The target was an Archease domain-containing protein from Candidatus Lokiarchaeota.

Target sequence: MEKNNLFSGYEFLNHPADVWVHAWGKTFEEAIENCVYSLMETMFEGSIIESKITRDIVIEEETKGSLLVAFLSEFLYIFDTDYLIFNHVKIDPIITNSAGKIELHAKCQGEVFDQLKHIPDIEVKAITYSYLEINEEKNRTEIKIVYDI

Starting minibinder sequence: MSDAEKLYDLIESFIESLVVLSKVLQGLSEIGFKDAKQQAEYVKKLYKKAAIYRSKVKEEIKKEKKQ

The two are predicted to dock like this:
Amino acid sequence: MEKNNLFSGYEFLNHPADVWVHAWGKTFEEAIENCVYSLMETMFEGSIIESKITRDIVIEEETKGSLLVAFLSEFLYIFDTDYLIFNHVKIDPIITNSAGKIELHAKCQGEVFDQLKHIPDIEVKAITYSYLEINEEKNRTEIKIVYDI
Amino acid sequence: MSDAEKLYDLIESFIESLVVLSKVLQGLSEIGFKDAKQQAEYVKKLYKKAAIYRSKVKEEIKKEKKQ
């Protein structure tokens, strides 16, 4: 689990039915990384996840909002298909490619979910656009996002 | 059962089928069917879209029951 400080972290906000997250970092990339950690905490709170497997993820989208949703949704897909879970993600600086789309490259580390080792918590059914906020400043980016459960 | 509830169940079944199809395509790619990798990427995109629509239909069901 990543440790919160003034410059980087995540916290859970009160929501009557779903999981509402506030994540921050010095950059958009770091704030997204903290969204991933909040997602792993939502799904597997109390689990110790080891870095045994590396997975590269590449996402291409039209907007920062759709990029964020598509990238986080990738983790739901990977869990459903490969049962892979993660303890570390590093996002390279996000670029605009030759097609004019926004491209995200990430290196992720984790392991295959093991029922004898890991504790499933909340099933996340979707990453949503509900109450989505992306606020970028020179040395700080803040994200608010809802995970549907 | 309302139309929204029936649609929710249909989307649930569709998502389950997409996961199975994705696994089949990944397996085909591993044994040398190169086109299967590209098709698995299309199925992944459909999975992501379907999951969002399921969430939207859930919100419609909540609105119906709030009355």

All structures and binding changes described here were computed, and none was measured in the laboratory.

The binder was modified through Arg54Lys, and its predicted affinity fell sharply. Arg54, on the binder's second helix, had lain against target Lys125 and hydrogen-bonded to its backbone despite their like charges. With lysine, no reliable complex was obtained. Since the charge was conserved, the position probably depended on arginine's longer reach or its guanidinium hydrogen-bond donors.

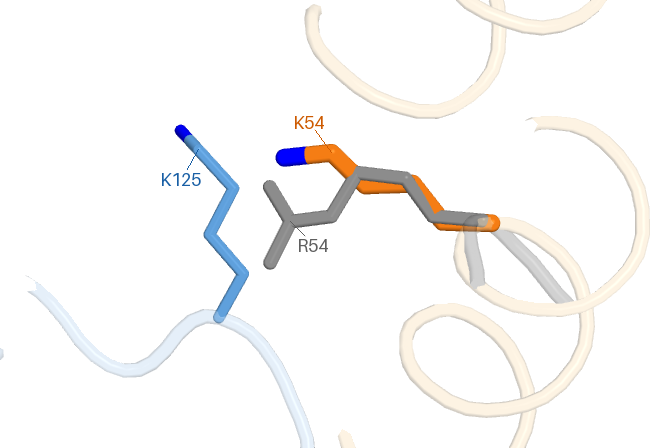
Arg54Lys near target Lys125, overlaid on the earlier design's pose, with the old side chain gray, the new one orange and target residues blue. Each close-up shows one of several predicted models, with close polar atoms joined by dashes; only those that persist from model to model count as bonds in the text.

Swapping in Lys62Arg left predicted binding about the same. Lys62, further along the second helix, had only grazed target loop residues Ala17 and Asp18. Arginine formed a salt bridge with Asp18, but this apparently peripheral pairing added little and was not retained.

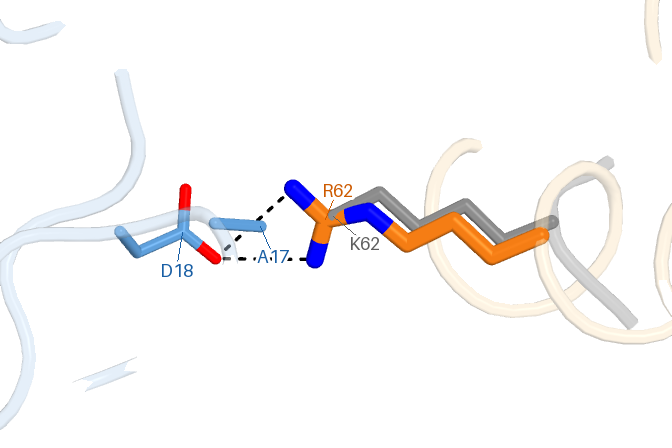
Lys62Arg beside target Ala17 and Asp18.

Lys48His was modeled and appeared to impair binding severely. From the second helix, Lys48 had engaged a target helix, hydrogen-bonding to the Ala70 backbone, resting against Ser73 and Glu74, and forming a salt bridge with Glu74. Histidine kept only the Ser73 contact, probably because it is shorter and mostly uncharged. Elsewhere, binder Tyr47 lost touch with target Leu76, while binder Val19 reached target Thr81.

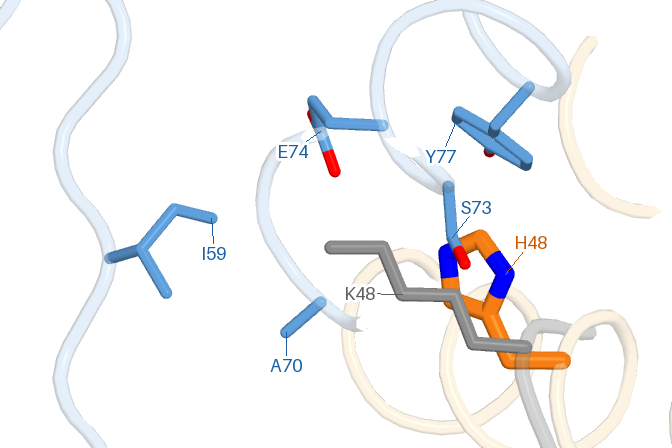
Lys48His with target Ile59, Ala70, Ser73, Glu74 and Tyr77.

The effect of Lys44Arg was unfavorable for predicted binding. One helical turn from Lys48, arginine preserved the lysine's contacts with target Glu74 and Tyr77, including the Glu74 salt bridge, and binder Val19 again reached target Thr81. The contacts did not explain the decline.

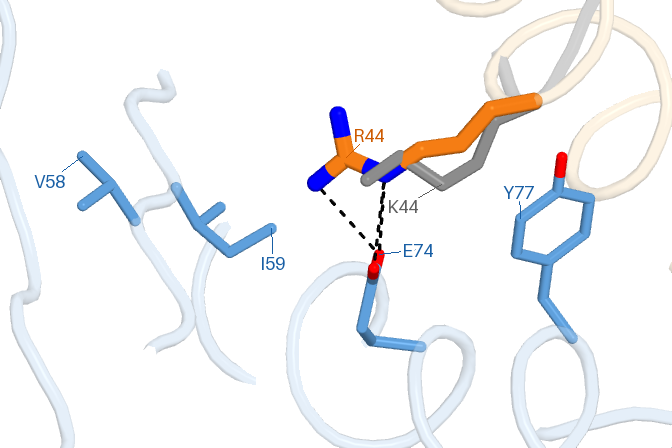
Lys44Arg with target Val58, Ile59, Glu74 and Tyr77.

With Val43Ala, predicted affinity rose, and this variant became the best design so far. Neither side chain at this second-helix position contacted the target consistently. Binder Val19 gained the Thr81 contact, but it had done so in two poorer variants as well. The benefit may have been indirect, perhaps reflecting alanine's greater helix propensity.

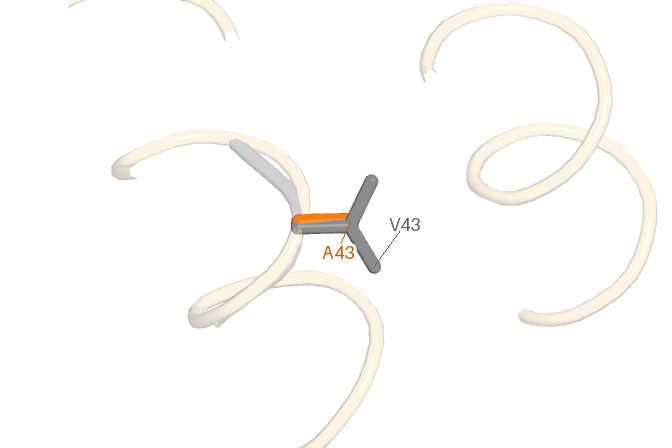
Val43Ala, with no target residue near enough to be drawn.

Introducing Ala4Ser gave an equally good binder in the prediction. This position, early in the first helix, made no lasting target contact with either residue, and alanine was kept.

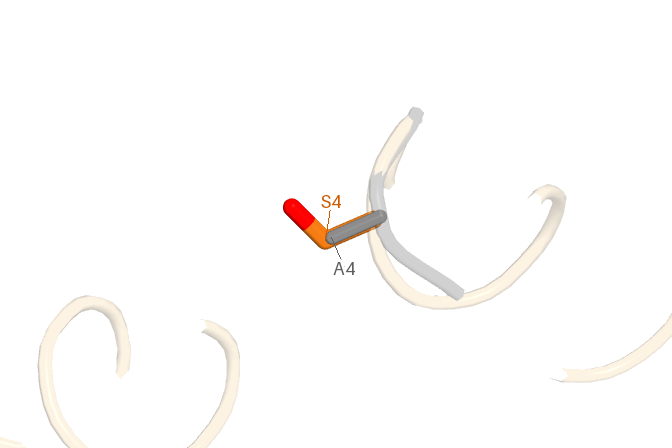
Ala4Ser, with no target residue within drawing range.

When Val19Lys/Ala40Ile/Ser55Ile/Lys58Ala was modeled, binding appeared greatly impaired, and the binder could not be placed reliably. Val19 had rested against target Asp80 and Thr81, and Ala40 had brushed Tyr77. Ser55 had hydrogen-bonded to target Asp148, while Lys58 had formed salt bridges with Asp18 and Asp148 and a hydrogen bond to the Ile149 backbone. Removing a positive charge from between two aspartates was plausibly costly, but no substitution was isolated.

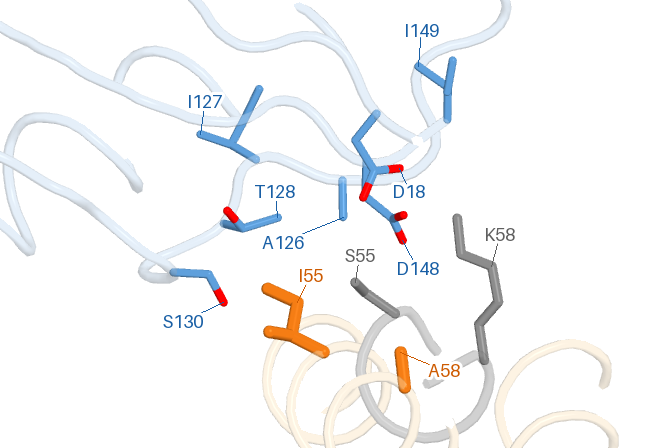
Ser55Ile/Lys58Ala with target Asp18, Ala126, Ile127, Thr128, Ser130, Asp148 and Ile149.

Arg54Lys, now in the Val43Ala background, was strongly unfavorable for predicted binding. The arginine's hydrogen bond to the target Lys125 backbone again gave way to an uncertain complex, so Ala43 did not relieve the dependence on Arg54.

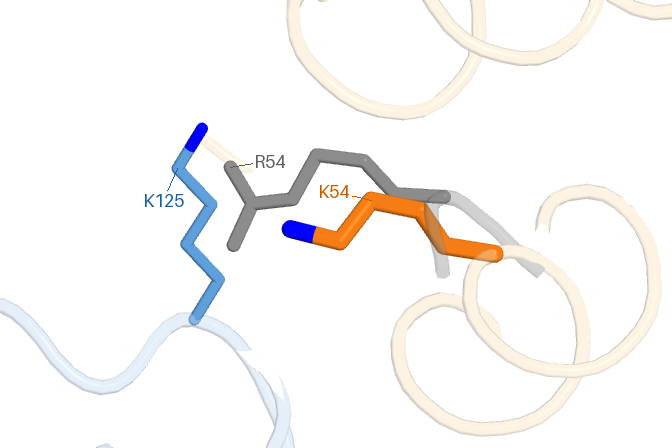
Arg54Lys beside target Lys125.

The binder was altered through Val19Gln/Tyr47Phe/Lys48Glu/Arg54Lys, and its computed affinity dropped steeply, with no dependable binding mode. Binder Tyr47 had lain against target Leu76, Tyr77 and Asp80, hydrogen-bonding to Asp80 and the Leu76 backbone. Phenylalanine lacks its hydroxyl, and Glu48 would be expected to repel target Glu74. However, Arg54Lys alone had caused a large loss, so the other substitutions could not be judged.

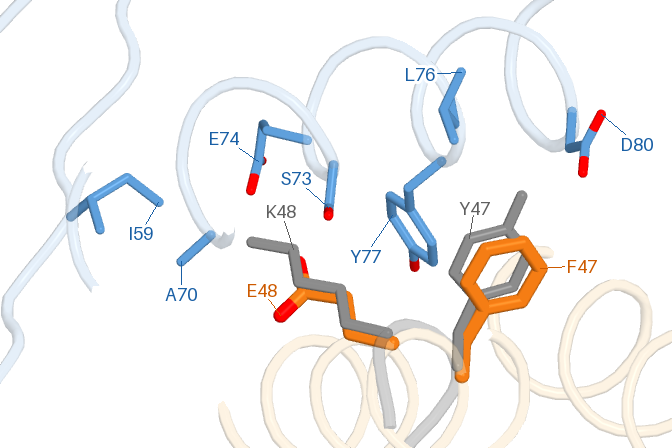
Tyr47Phe/Lys48Glu overlaid on the earlier design's pose, with target Ile59, Ala70, Ser73, Glu74, Leu76, Tyr77 and Asp80.

Swapping in Ala40Thr/Lys44Glu/Tyr47Met/Ala51Leu produced a much weaker predicted binder with no well-defined position on the target. Glu44 reversed the charge facing target Glu74, Met47 removed the aromatic ring and hydroxyl, and Leu51 added bulk where alanine had fitted against target strand residue Ala126. Any of these, or Thr40 near target Tyr77, might have contributed.

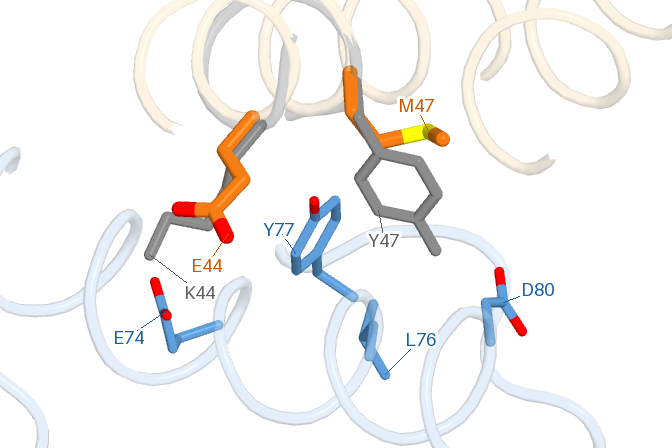
Tyr47Met/Lys44Glu overlaid on the earlier design's pose, with target Glu74, Leu76, Tyr77 and Asp80.

Modeling Ser22Ala/Ala43Val/Arg54Lys/Lys58Arg indicated severely impaired binding. No trustworthy complex emerged. Ala22, on the first helix, removed the hydroxyl that had hydrogen-bonded to target Tyr77, Val43 undid the earlier improvement, and Arg58 kept the charge facing target Asp18 and Asp148. Arg54Lys could again have accounted for the loss by itself.

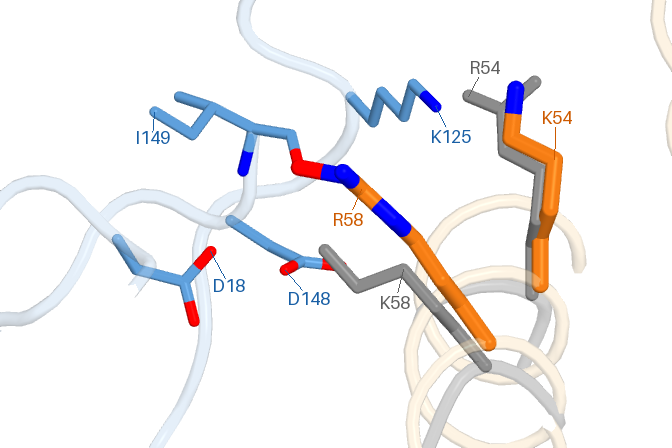
Lys58Arg/Arg54Lys with target Asp18, Lys125, Asp148 and Ile149.

The predicted effect of Val19Ile/Tyr47His/Arg54Gln/Ser55Asn was highly unfavorable, and the binder's placement was unresolved. Ile19 and Asn55 enlarged side chains that had touched target Asp80 and Asp148, respectively, while His47 and Gln54 shortened two hydrogen-bonding residues. The result was consistent with a need for Arg54 but did not isolate it.

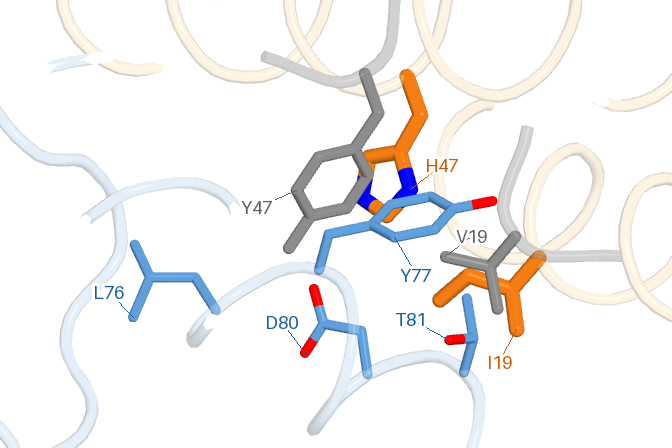
Tyr47His/Val19Ile with target Leu76, Tyr77, Asp80 and Thr81.

With Ser22Phe/Ala40Leu/Tyr47Ile/Arg54Lys, predicted affinity fell markedly, and no credible complex was found. Phe22 and Leu40 could have crowded target Tyr77, and the Ile47 side chain could not hydrogen-bond to target Asp80. These explanations remained tentative because Arg54Lys was also present.

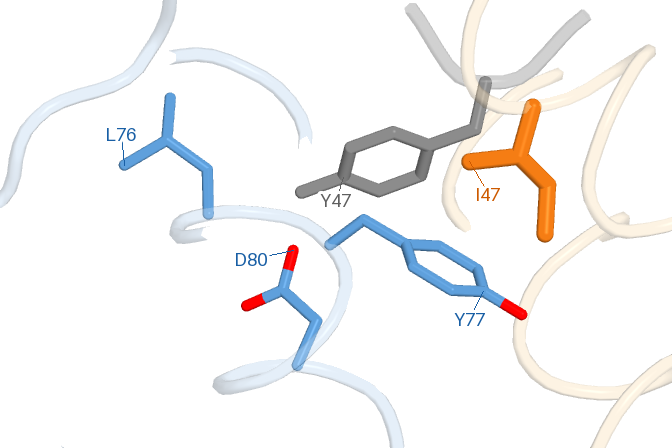
Tyr47Ile with target Leu76, Tyr77 and Asp80.

Introducing Lys6Arg/Asp9Asn/Gln26Ala/Ser55Ala yielded a stronger predicted binder, which became the best design so far with Ala43 retained. First-helix positions 6 and 9 made no consistent target contact before or after, and Ala26 lost the glutamine's marginal contacts with target Tyr77, Thr81 and Asp82. Ala55 still rested against target Asp148 without the serine's hydrogen bond, so that bond was dispensable in this combination. Better helix formation or a more positive charge toward an acidic surface may have helped, but no single substitution could be credited.

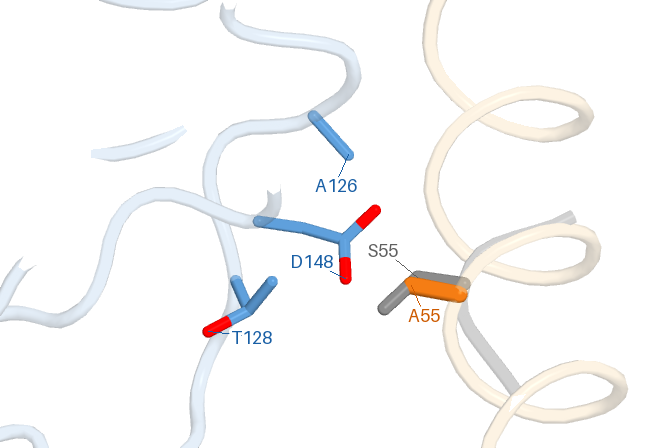
Ser55Ala with target Ala126, Thr128 and Asp148.

Lys44Ala was modeled in this new background and appeared to weaken binding. Alanine still touched target Tyr77 but lost all contact with Glu74, including the salt bridge. Because arginine had kept that bridge and also fared worse, the position seemed to favor lysine's particular shape as well as its charge.

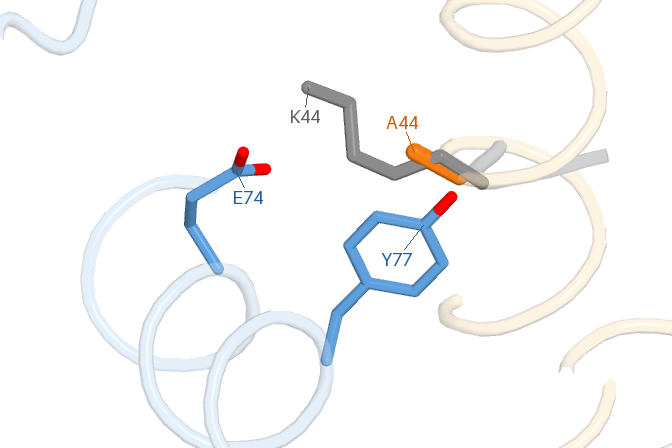
Lys44Ala with target Glu74 and Tyr77.

Lys23Asp/Lys48Arg/Ala51Gly/Arg54Glu was very unfavorable for computed binding and left the arrangement of the two chains uncertain. Lys23 had rested against target Thr81, and aspartate introduced a negative charge near that acidic helix. Arg48 enlarged a well-connected lysine, Gly51 removed the methyl group facing target Ala126, and Glu54 replaced the arginine. Glutamate's possible attraction to target Lys125 did not rescue the combination, whose individual effects could not be separated.

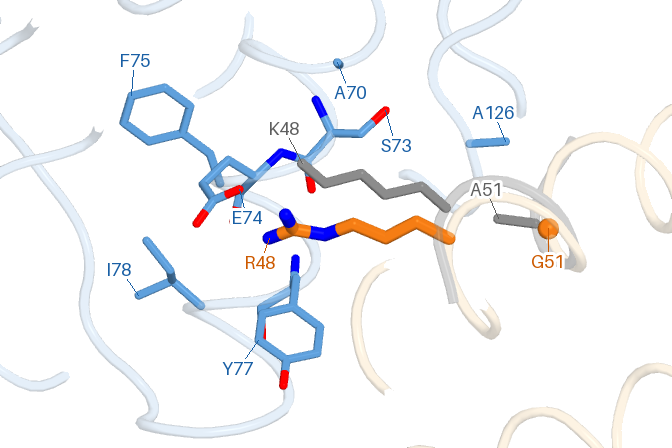
Lys48Arg/Ala51Gly overlaid on the earlier design's pose, with target Ala70, Ser73, Glu74, Phe75, Tyr77, Ile78 and Ala126.

When the best design so far was modified through Lys62Arg, its predicted affinity held roughly steady. A faint contact with target Ala17 was exchanged for a salt bridge with Asp18, again without benefit, and lysine was kept.

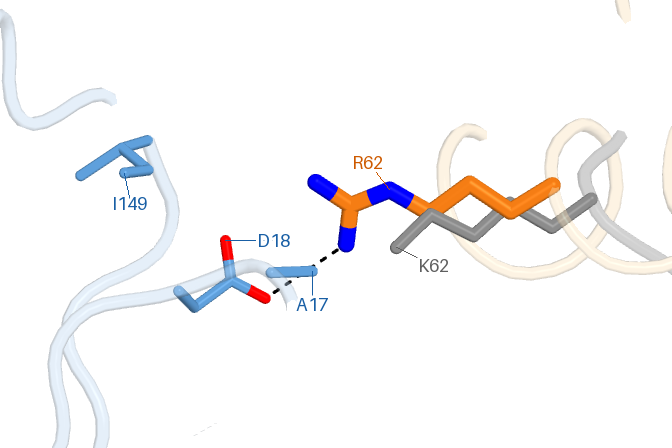
Lys62Arg with target Ala17, Asp18 and Ile149.

The best design overall carried Lys6Arg/Asp9Asn/Gln26Ala/Val43Ala/Ser55Ala. It was predicted to bind better than the starting design, with a confidently modeled interface.

Final sequence: MSDAERLYNLIESFIESLVVLSKVLAGLSEIGFKDAKQQAEYAKKLYKKAAIYRAKVKEEIKKEKKQ

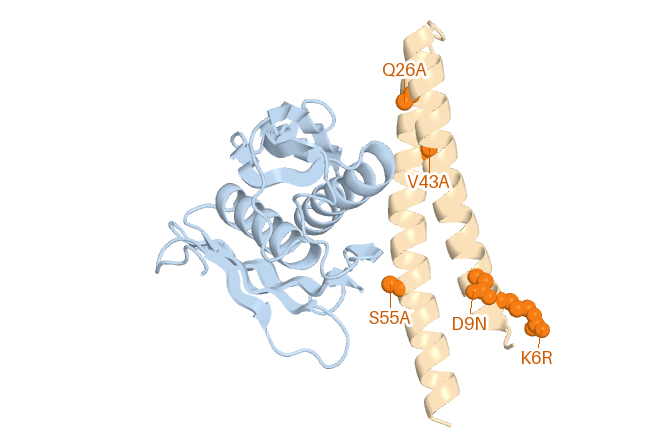
The whole final complex, with the target pale blue, the binder pale orange and side chains that differ from the start as orange spheres.

For this target, the predictions favored a binder whose second helix presented Arg54 to the backbone of target Lys125, and Lys44 and Lys48 to target Glu74. These three positions had direct support from single substitutions. The preferred design also kept Tyr47 against target Leu76, Tyr77 and Asp80, and Lys58 between target Asp18 and Asp148. Small binder side chains sat at Ser22, Ala51 and Ala55, facing target Tyr77, Ala126 and Asp148, respectively. Binder Val19 and Lys23 met target Thr81, and binder Ile52 met target Tyr129. The support for this second group was weaker, since those positions were changed only in combinations or not at all.

The predictions argued against replacing Arg54, Lys44 or Lys48, even with chemically similar residues, and against altering several central contacts at once. An extra salt bridge from position 62 offered no advantage. The predicted gains came with the central residues intact and with modest changes around them, including alanine at position 43.